Reworking a minibinder against a dockerin domain-containing protein

The starting design was a 68-residue minibinder that laid two helices against a mostly helical, hydrophobic face of its target, a dockerin domain-containing protein from an Armatimonadota bacterium. All structures and binding outcomes here are computational predictions, not measurements, and only experiments could confirm them.

The target sequence, possibly a single domain of the protein: MAGIGGGGNLGEPRLVNFGSIPGNQYFVVKPEVVRYRIAGKVELRDYVGDITRVPITVELRRGGVAVRQEVLYTDAGGNYILSDVEPGVYDLAFQAPHWLRVVVSEVTVAGADVTDVDVSLVNGDVNGDNEVSLLDFGQLVAAFGTAPGDAAWNPNADLNGDEDVSLDDFSILLRAFGAIGDD

The starting binder: MSEMEKGKNPLRMEMINLYKELKAKGASDEKLDKVMREFKALMDALDNGELSMKEVRKKFNEMVAKYR

The two are predicted to dock like this:
Amino acid sequence: MAGIGGGGNLGEPRLVNFGSIPGNQYFVVKPEVVRYRIAGKVELRDYVGDITRVPITVELRRGGVAVRQEVLYTDAGGNYILSDVEPGVYDLAFQAPHWLRVVVSEVTVAGADVTDVDVSLVNGDVNGDNEVSLLDFGQLVAAFGTAPGDAAWNPNADLNGDEDVSLDDFSILLRAFGAIGDD
Amino acid sequence: MSEMEKGKNPLRMEMINLYKELKAKGASDEKLDKVMREFKALMDALDNGELSMKEVRKKFNEMVAKYR
């Protein structure tokens, strides 16, 4: 009986019954939301300072409603990454101190990261009211000829970022005079 | 900086001084805005080749006389 004698317990089928445990266990399984990145470049026009230190406010809008806002910084090439974006169609509003707001419309996040979302911001919004106007010129004039440490120094009037409020800054403001940033 | 940009610097300084003078005399925001827009138009005309520096200087002097 060689074939049987050594067989041991060849596993007769059996049922393992956990139904003797009273009560029910309920597991709620929520679908995982896959998230993506949006990436691109921000050009800070008319700036020779360190762009990596300029805080850029990005507002994500869905259906005209802000659903997320954060401050980001670019690398030395002006590149940025906005992480953890749920699928959807967004308007993205970019704004930085003394630059006008730009809105990129209908950025579609659907199953992949989105690249090449590039923006170019117009300089000259000294007072941050999203318009380059007489009010900005007045603030530039009030700070004219100053550098950091001077009593009248206004860092937002230093449009090109060279730490000197000068005729170069006036030229930037004048070129953009009358411009209105996006809503 | 180009030679044309350097040639504009005297006009830009004069514009800053005119603004300060008019503001100190109580010029309205509407007047100051109009002066600024006229100056911008002169600088744009110079940049796009519609006027020479000599013509822009003449028109700038006329603008100063008009508003002063």

From the binder's first helix, I16 and Y19 covered the target's F137 and V141, while R12, M15 and I16 gathered around its F170. From the second helix, D29 and L32 met the target's L134, M36 lay against its F137, F170 and F177, and F39, K40 and M43 surrounded its L174. Each variant was made from the working design, the best one so far, and their computed results were compared.

The first variant changed M to V at position 15 and F to W at position 39. Both original residues touched the target's F170, and F39 also touched its L174. The pair was expected to hurt, and the starting design was kept. No reliable binding arrangement emerged. A shorter, branched valine and a bulkier tryptophan could each disturb the fit around F170, but their effects could not be separated.

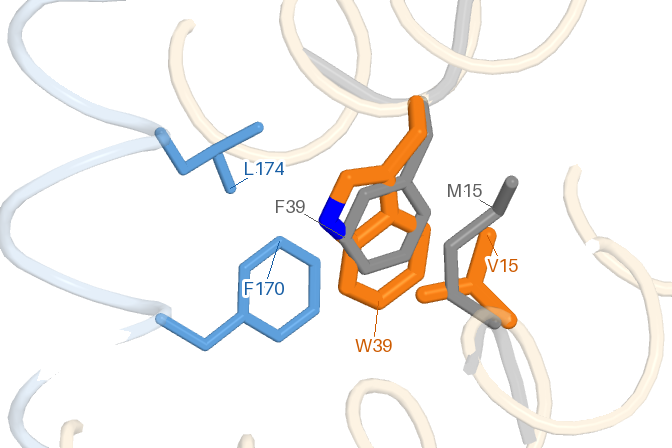
M to V at position 15 and F to W at position 39, overlaid on the earlier pose near the target's F170 and L174, with old side chains gray, new ones orange and target residues blue. The close-ups each come from a single predicted structure, whose polar contacts are dashed; only those that persist from model to model count as bonds in the text.

Next came N to Y at position 9 with Y to L at position 19. N9 had rested on the target's L167, and Y19 had spanned its L134, F137, G138 and V141. This variant was a poorer predicted binder and was set aside. Its placement was uncertain, though leucine may have been too small to replace the broad ring, or the new tyrosine may have crowded L167.

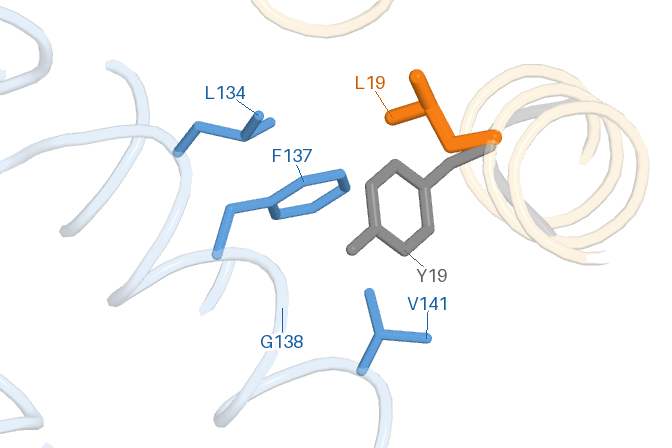
Y to L at position 19, overlaid on the earlier pose beside the target's L134, F137, G138 and V141.

A single mutation followed, R to Y at position 12, where arginine had lain against the target's F170 and hydrogen-bonded to its S171. The calculation strongly favored it, and it became the working design. Y12 gave up the hydrogen bond but contacted the target's L167, F170, S171 and L174, suggesting that nonpolar coverage was worth more here. Elsewhere, the binder's E3 gained contacts with the target's S171 and I172 and came near its like-charged D46, while the binder's N9 and Y19 lost touch with L167 and G138, respectively.

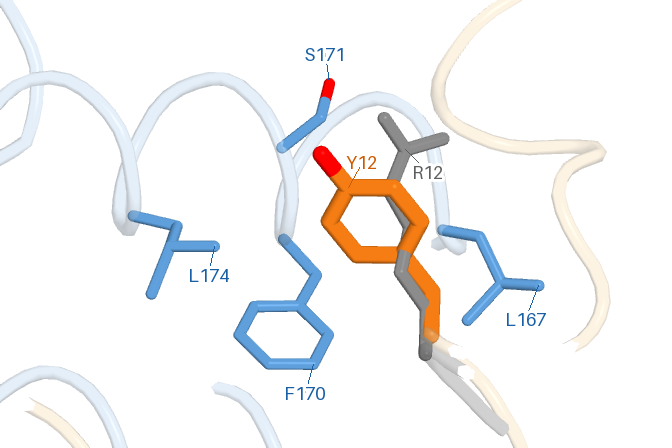
R to Y at position 12, with the target's L167, F170, S171 and L174.

E to Q at position 3 was then paired with F to Y at position 39. Besides its newly gained contacts, E3 had a salt bridge to the target's R175, and F39 still sat on the target's F170 and L174. The combination was predicted to be very damaging and was dropped. The model could not place it dependably. Glutamine cannot form the salt bridge, and tyrosine brings a hydroxyl to a greasy spot, so either might have been responsible.

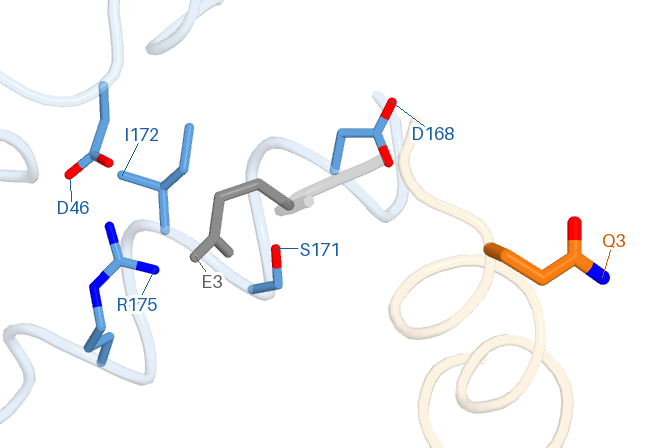
E to Q at position 3, overlaid on the earlier pose among the target's D46, D168, S171, I172 and R175.

Another variant changed Y to A at position 12, removing the ring that lay across the target's L167, F170, S171 and L174. It was far inferior by the score, so tyrosine stayed. No convincing complex was found, probably because a methyl group left most of this patch uncovered.

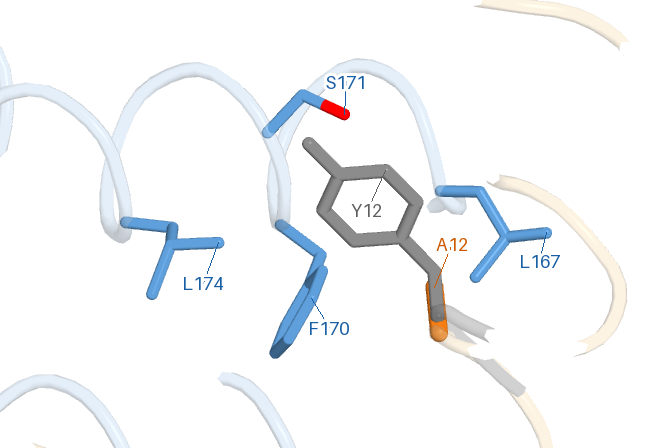
Y to A at position 12, with the target's L167, F170, S171 and L174.

L to K at position 32 came together with S to T at position 52. L32 had touched the target's L134, while S52 sat in a loop without consistent target contact. The result was a better predicted binder, and both mutations entered the working design. K32 still touched L134, T52 had no lasting contact, and the binder's E3 lost its contacts with the target's S171 and I172. Lysine can pack with its carbon chain while leaving its charge in water, but the contacts did not explain the gain.

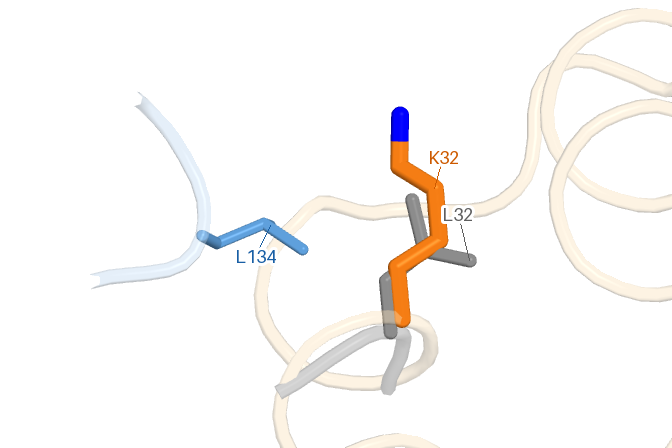
L to K at position 32, beside the target's L134.

The following variant combined Y to L at position 12 with I to M at position 16. Y12 covered the target's patch from L167 to L174, and I16 contacted its F137, F144 and F170. The calculation strongly disfavored the pair, and neither was kept. L12 reached only L167 and F170, and M16 lost F137, although the binder's N9 regained L167. Thinner coverage at either position could account for the decline.

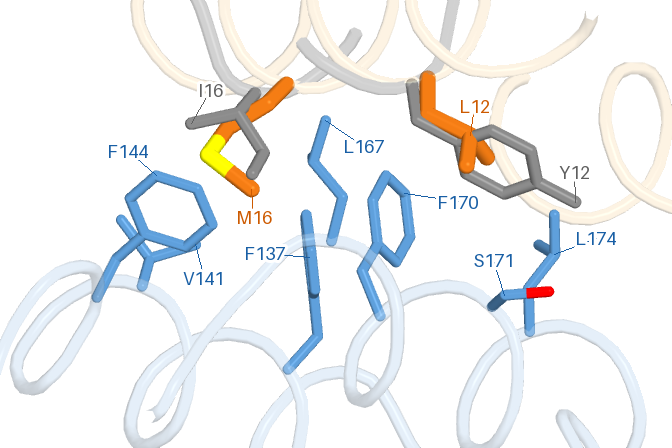
Y to L at position 12 and I to M at position 16, with the target's F137, V141, F144, L167, F170, S171 and L174.

Position 16 was then changed alone, from I to R, amid the target's F137, F144 and F170. This was expected to hurt badly, and isoleucine remained. The prediction gave no trustworthy pose. A long, charged side chain would likely struggle to find either room or water among those aromatic rings.

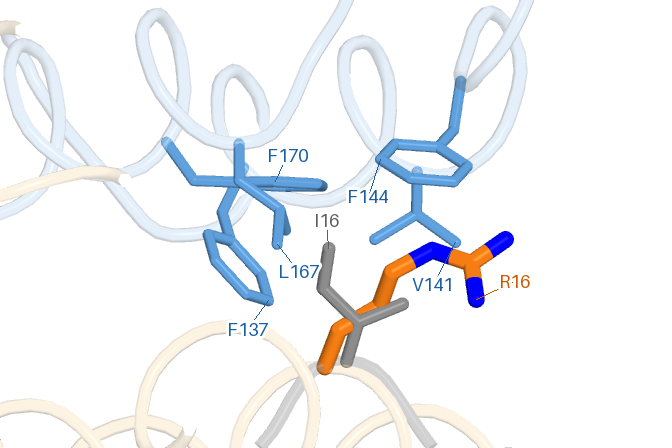
I to R at position 16, with the target's F137, V141, F144, L167 and F170.

On the second helix, K to Y at position 32 was tried with D to F at position 33. K32 lay against the target's L134, and D33 only grazed its L134 and F177. The variant was a much poorer predicted binder and was discarded. With no dependable structure to inspect, crowding by the adjacent new rings was only a possible explanation.

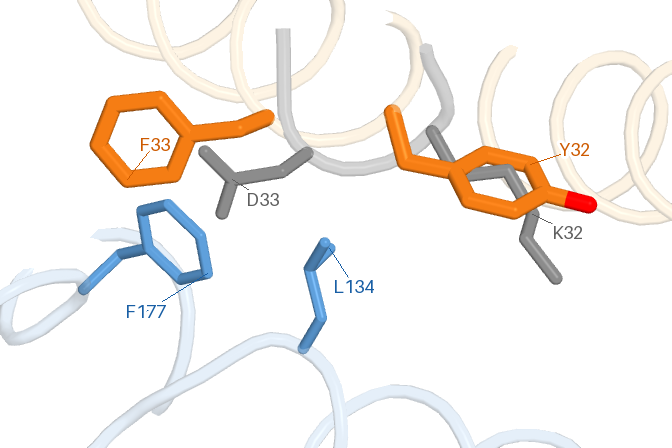
K to Y at position 32 and D to F at position 33, near the target's L134 and F177.

Y to E at position 19 replaced the ring that stretched over the target's L134, F137, G138 and V141. It was predicted to be severely damaging and was not adopted. E19 kept only F137 and V141, and the binder's I16 lost F137, while its N9 picked up L167. Glutamate probably covered too little of this nonpolar surface and put a charge against it.

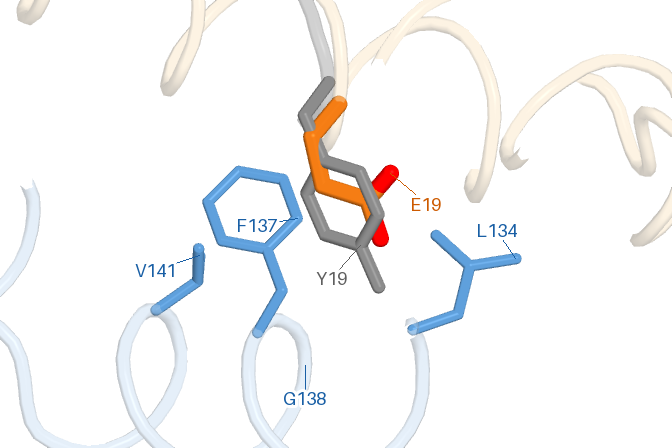
Y to E at position 19, with the target's L134, F137, G138 and V141.

Next, Y to M at position 12 was combined with D to Y at position 29. Y12 had contacted the target's L167, F170, S171 and L174, and D29 only its L134. This pair was predicted to be advantageous and became part of the working design. M12 held all but L174, Y29 reached the target's L135 as well as L134, and the binder's N9 returned to L167. A ring plausibly suited those leucines better than a carboxylate did, though neither mutation could be credited alone.

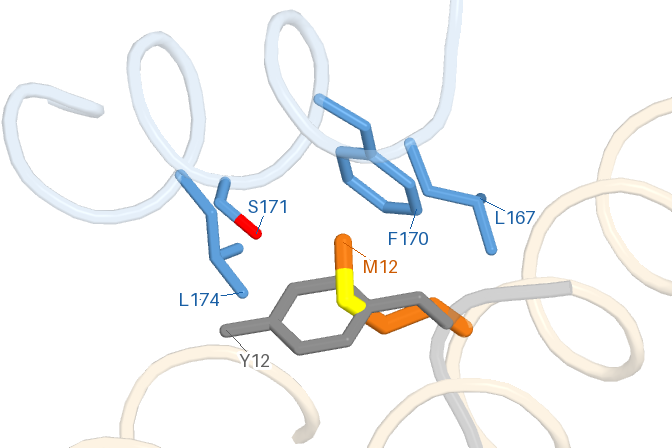
Y to M at position 12, with the target's L167, F170, S171 and L174.

I to M at position 16 then reappeared, alongside Y to D at position 29. I16 was touching the target's F137, V141, F144 and F170, and Y29 its L134 and L135. The variant was far inferior by the score, leaving the working design unchanged. M16 again missed F137, and D29 lost L135. Both losses offered plausible reasons, but their shares were unknown.

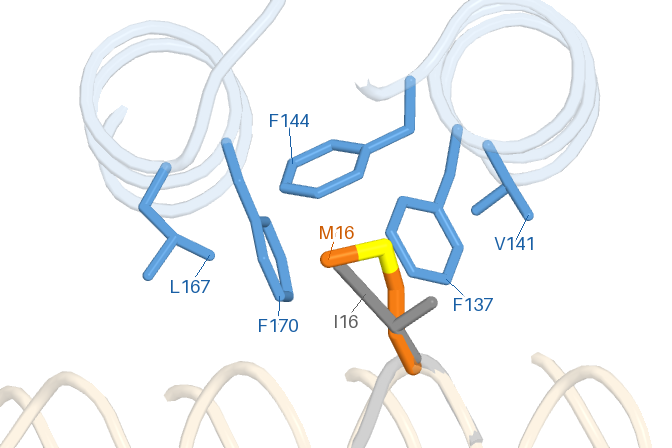
I to M at position 16, with the target's F137, V141, F144, L167 and F170.

M to K at position 12 was paired with E to A at position 38. M12 lay on the target's L167, F170 and S171, and E38 had no regular contact with the target. The changes were predicted to be tolerated, with about the same result, and were not carried forward. K12 touched L167 and F170 and hydrogen-bonded to S171, while A38 remained uninvolved. Lysine's carbon chain apparently stood in for methionine.

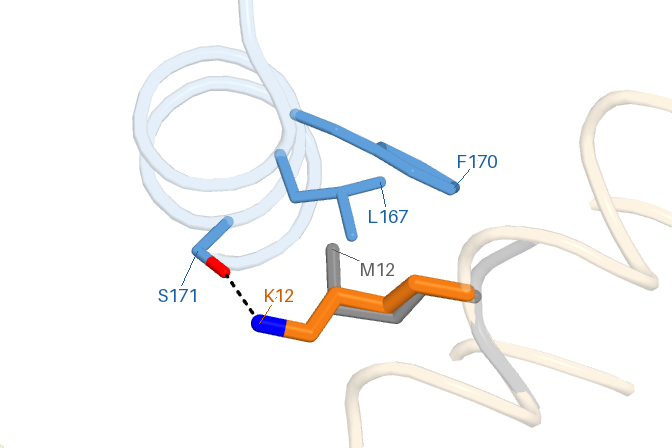
M to K at position 12, with the target's L167, F170 and S171.

Two binder lysines changed next, K to E at position 20 and K to W at position 40. K20 had touched the target's V141, while K40 lay on its L174 and hydrogen-bonded to the backbone of L174 and R175. The calculation heavily disfavored this variant, so both lysines stayed. No clear binding mode emerged. Tryptophan would probably lose those bonds at the end of the target helix, although the charge reversal may also have contributed.

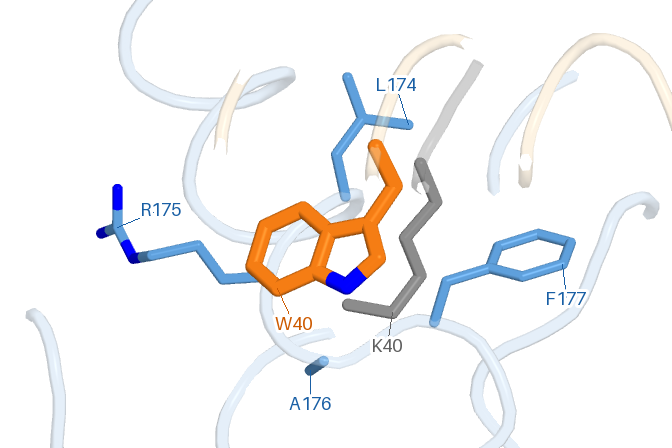
K to W at position 40, overlaid near the target's L174, R175, A176 and F177.

K to R at position 32 was tried with D to A at position 33. K32 rested on the target's L134, and D33 brushed its L134 and F177. The pair was expected to hurt greatly and was rejected. R32 now skimmed the target's L167, A33 contacted it, and the binder's M13 lost it. That pattern suggested the binder had shifted on the target, though the contacts did not reveal why.

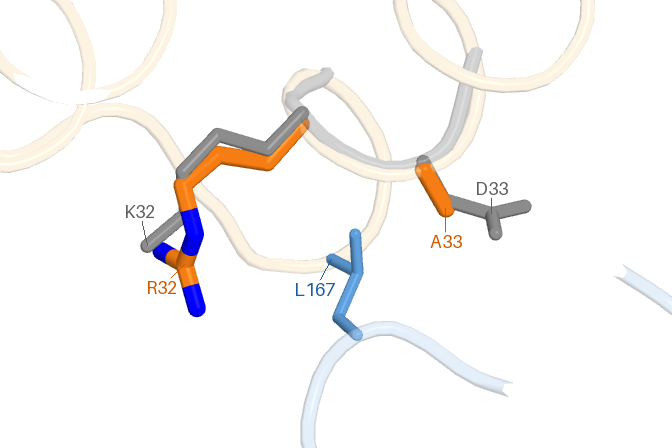
K to R at position 32 and D to A at position 33, near the target's L167, with the old binder overlaid on the new pose.

The best design overall carried R to M at position 12, D to Y at position 29, L to K at position 32 and S to T at position 52. It was a far better predicted binder than the start, with a confidently modelled interface.

Its sequence: MSEMEKGKNPLMMEMINLYKELKAKGASYEKKDKVMREFKALMDALDNGELTMKEVRKKFNEMVAKYR

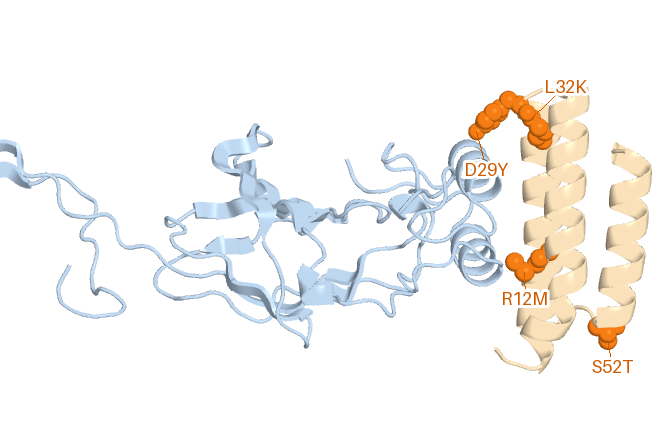
The final complex, with the target pale blue, the binder pale orange and side chains that differ from the start shown as orange spheres.

For this target, the predictions favored broad nonpolar coverage. Binder position 12 did best with a side chain that reached the target's L167, F170 and S171 together, as tyrosine, methionine and lysine did, and poorly with alanine. Position 16 favored isoleucine among the target's phenylalanines, and position 19 favored tyrosine over the stretch from L134 to V141. Arginine at 16 and glutamate at 19 were each strongly disfavored.

On the second helix, the preferred design had Y29 and K32 by the target's L134, F39 against its F170 and L174, and K40 bonded to its backbone, although these positions were only ever changed alongside another mutation. The binder's M13, M36 and M43 supplied further hydrophobic contacts but went untested. The calculations favored keeping charge out of the hydrophobic center and, more tentatively, avoiding extra bulk at positions 32, 33, 39 and 40.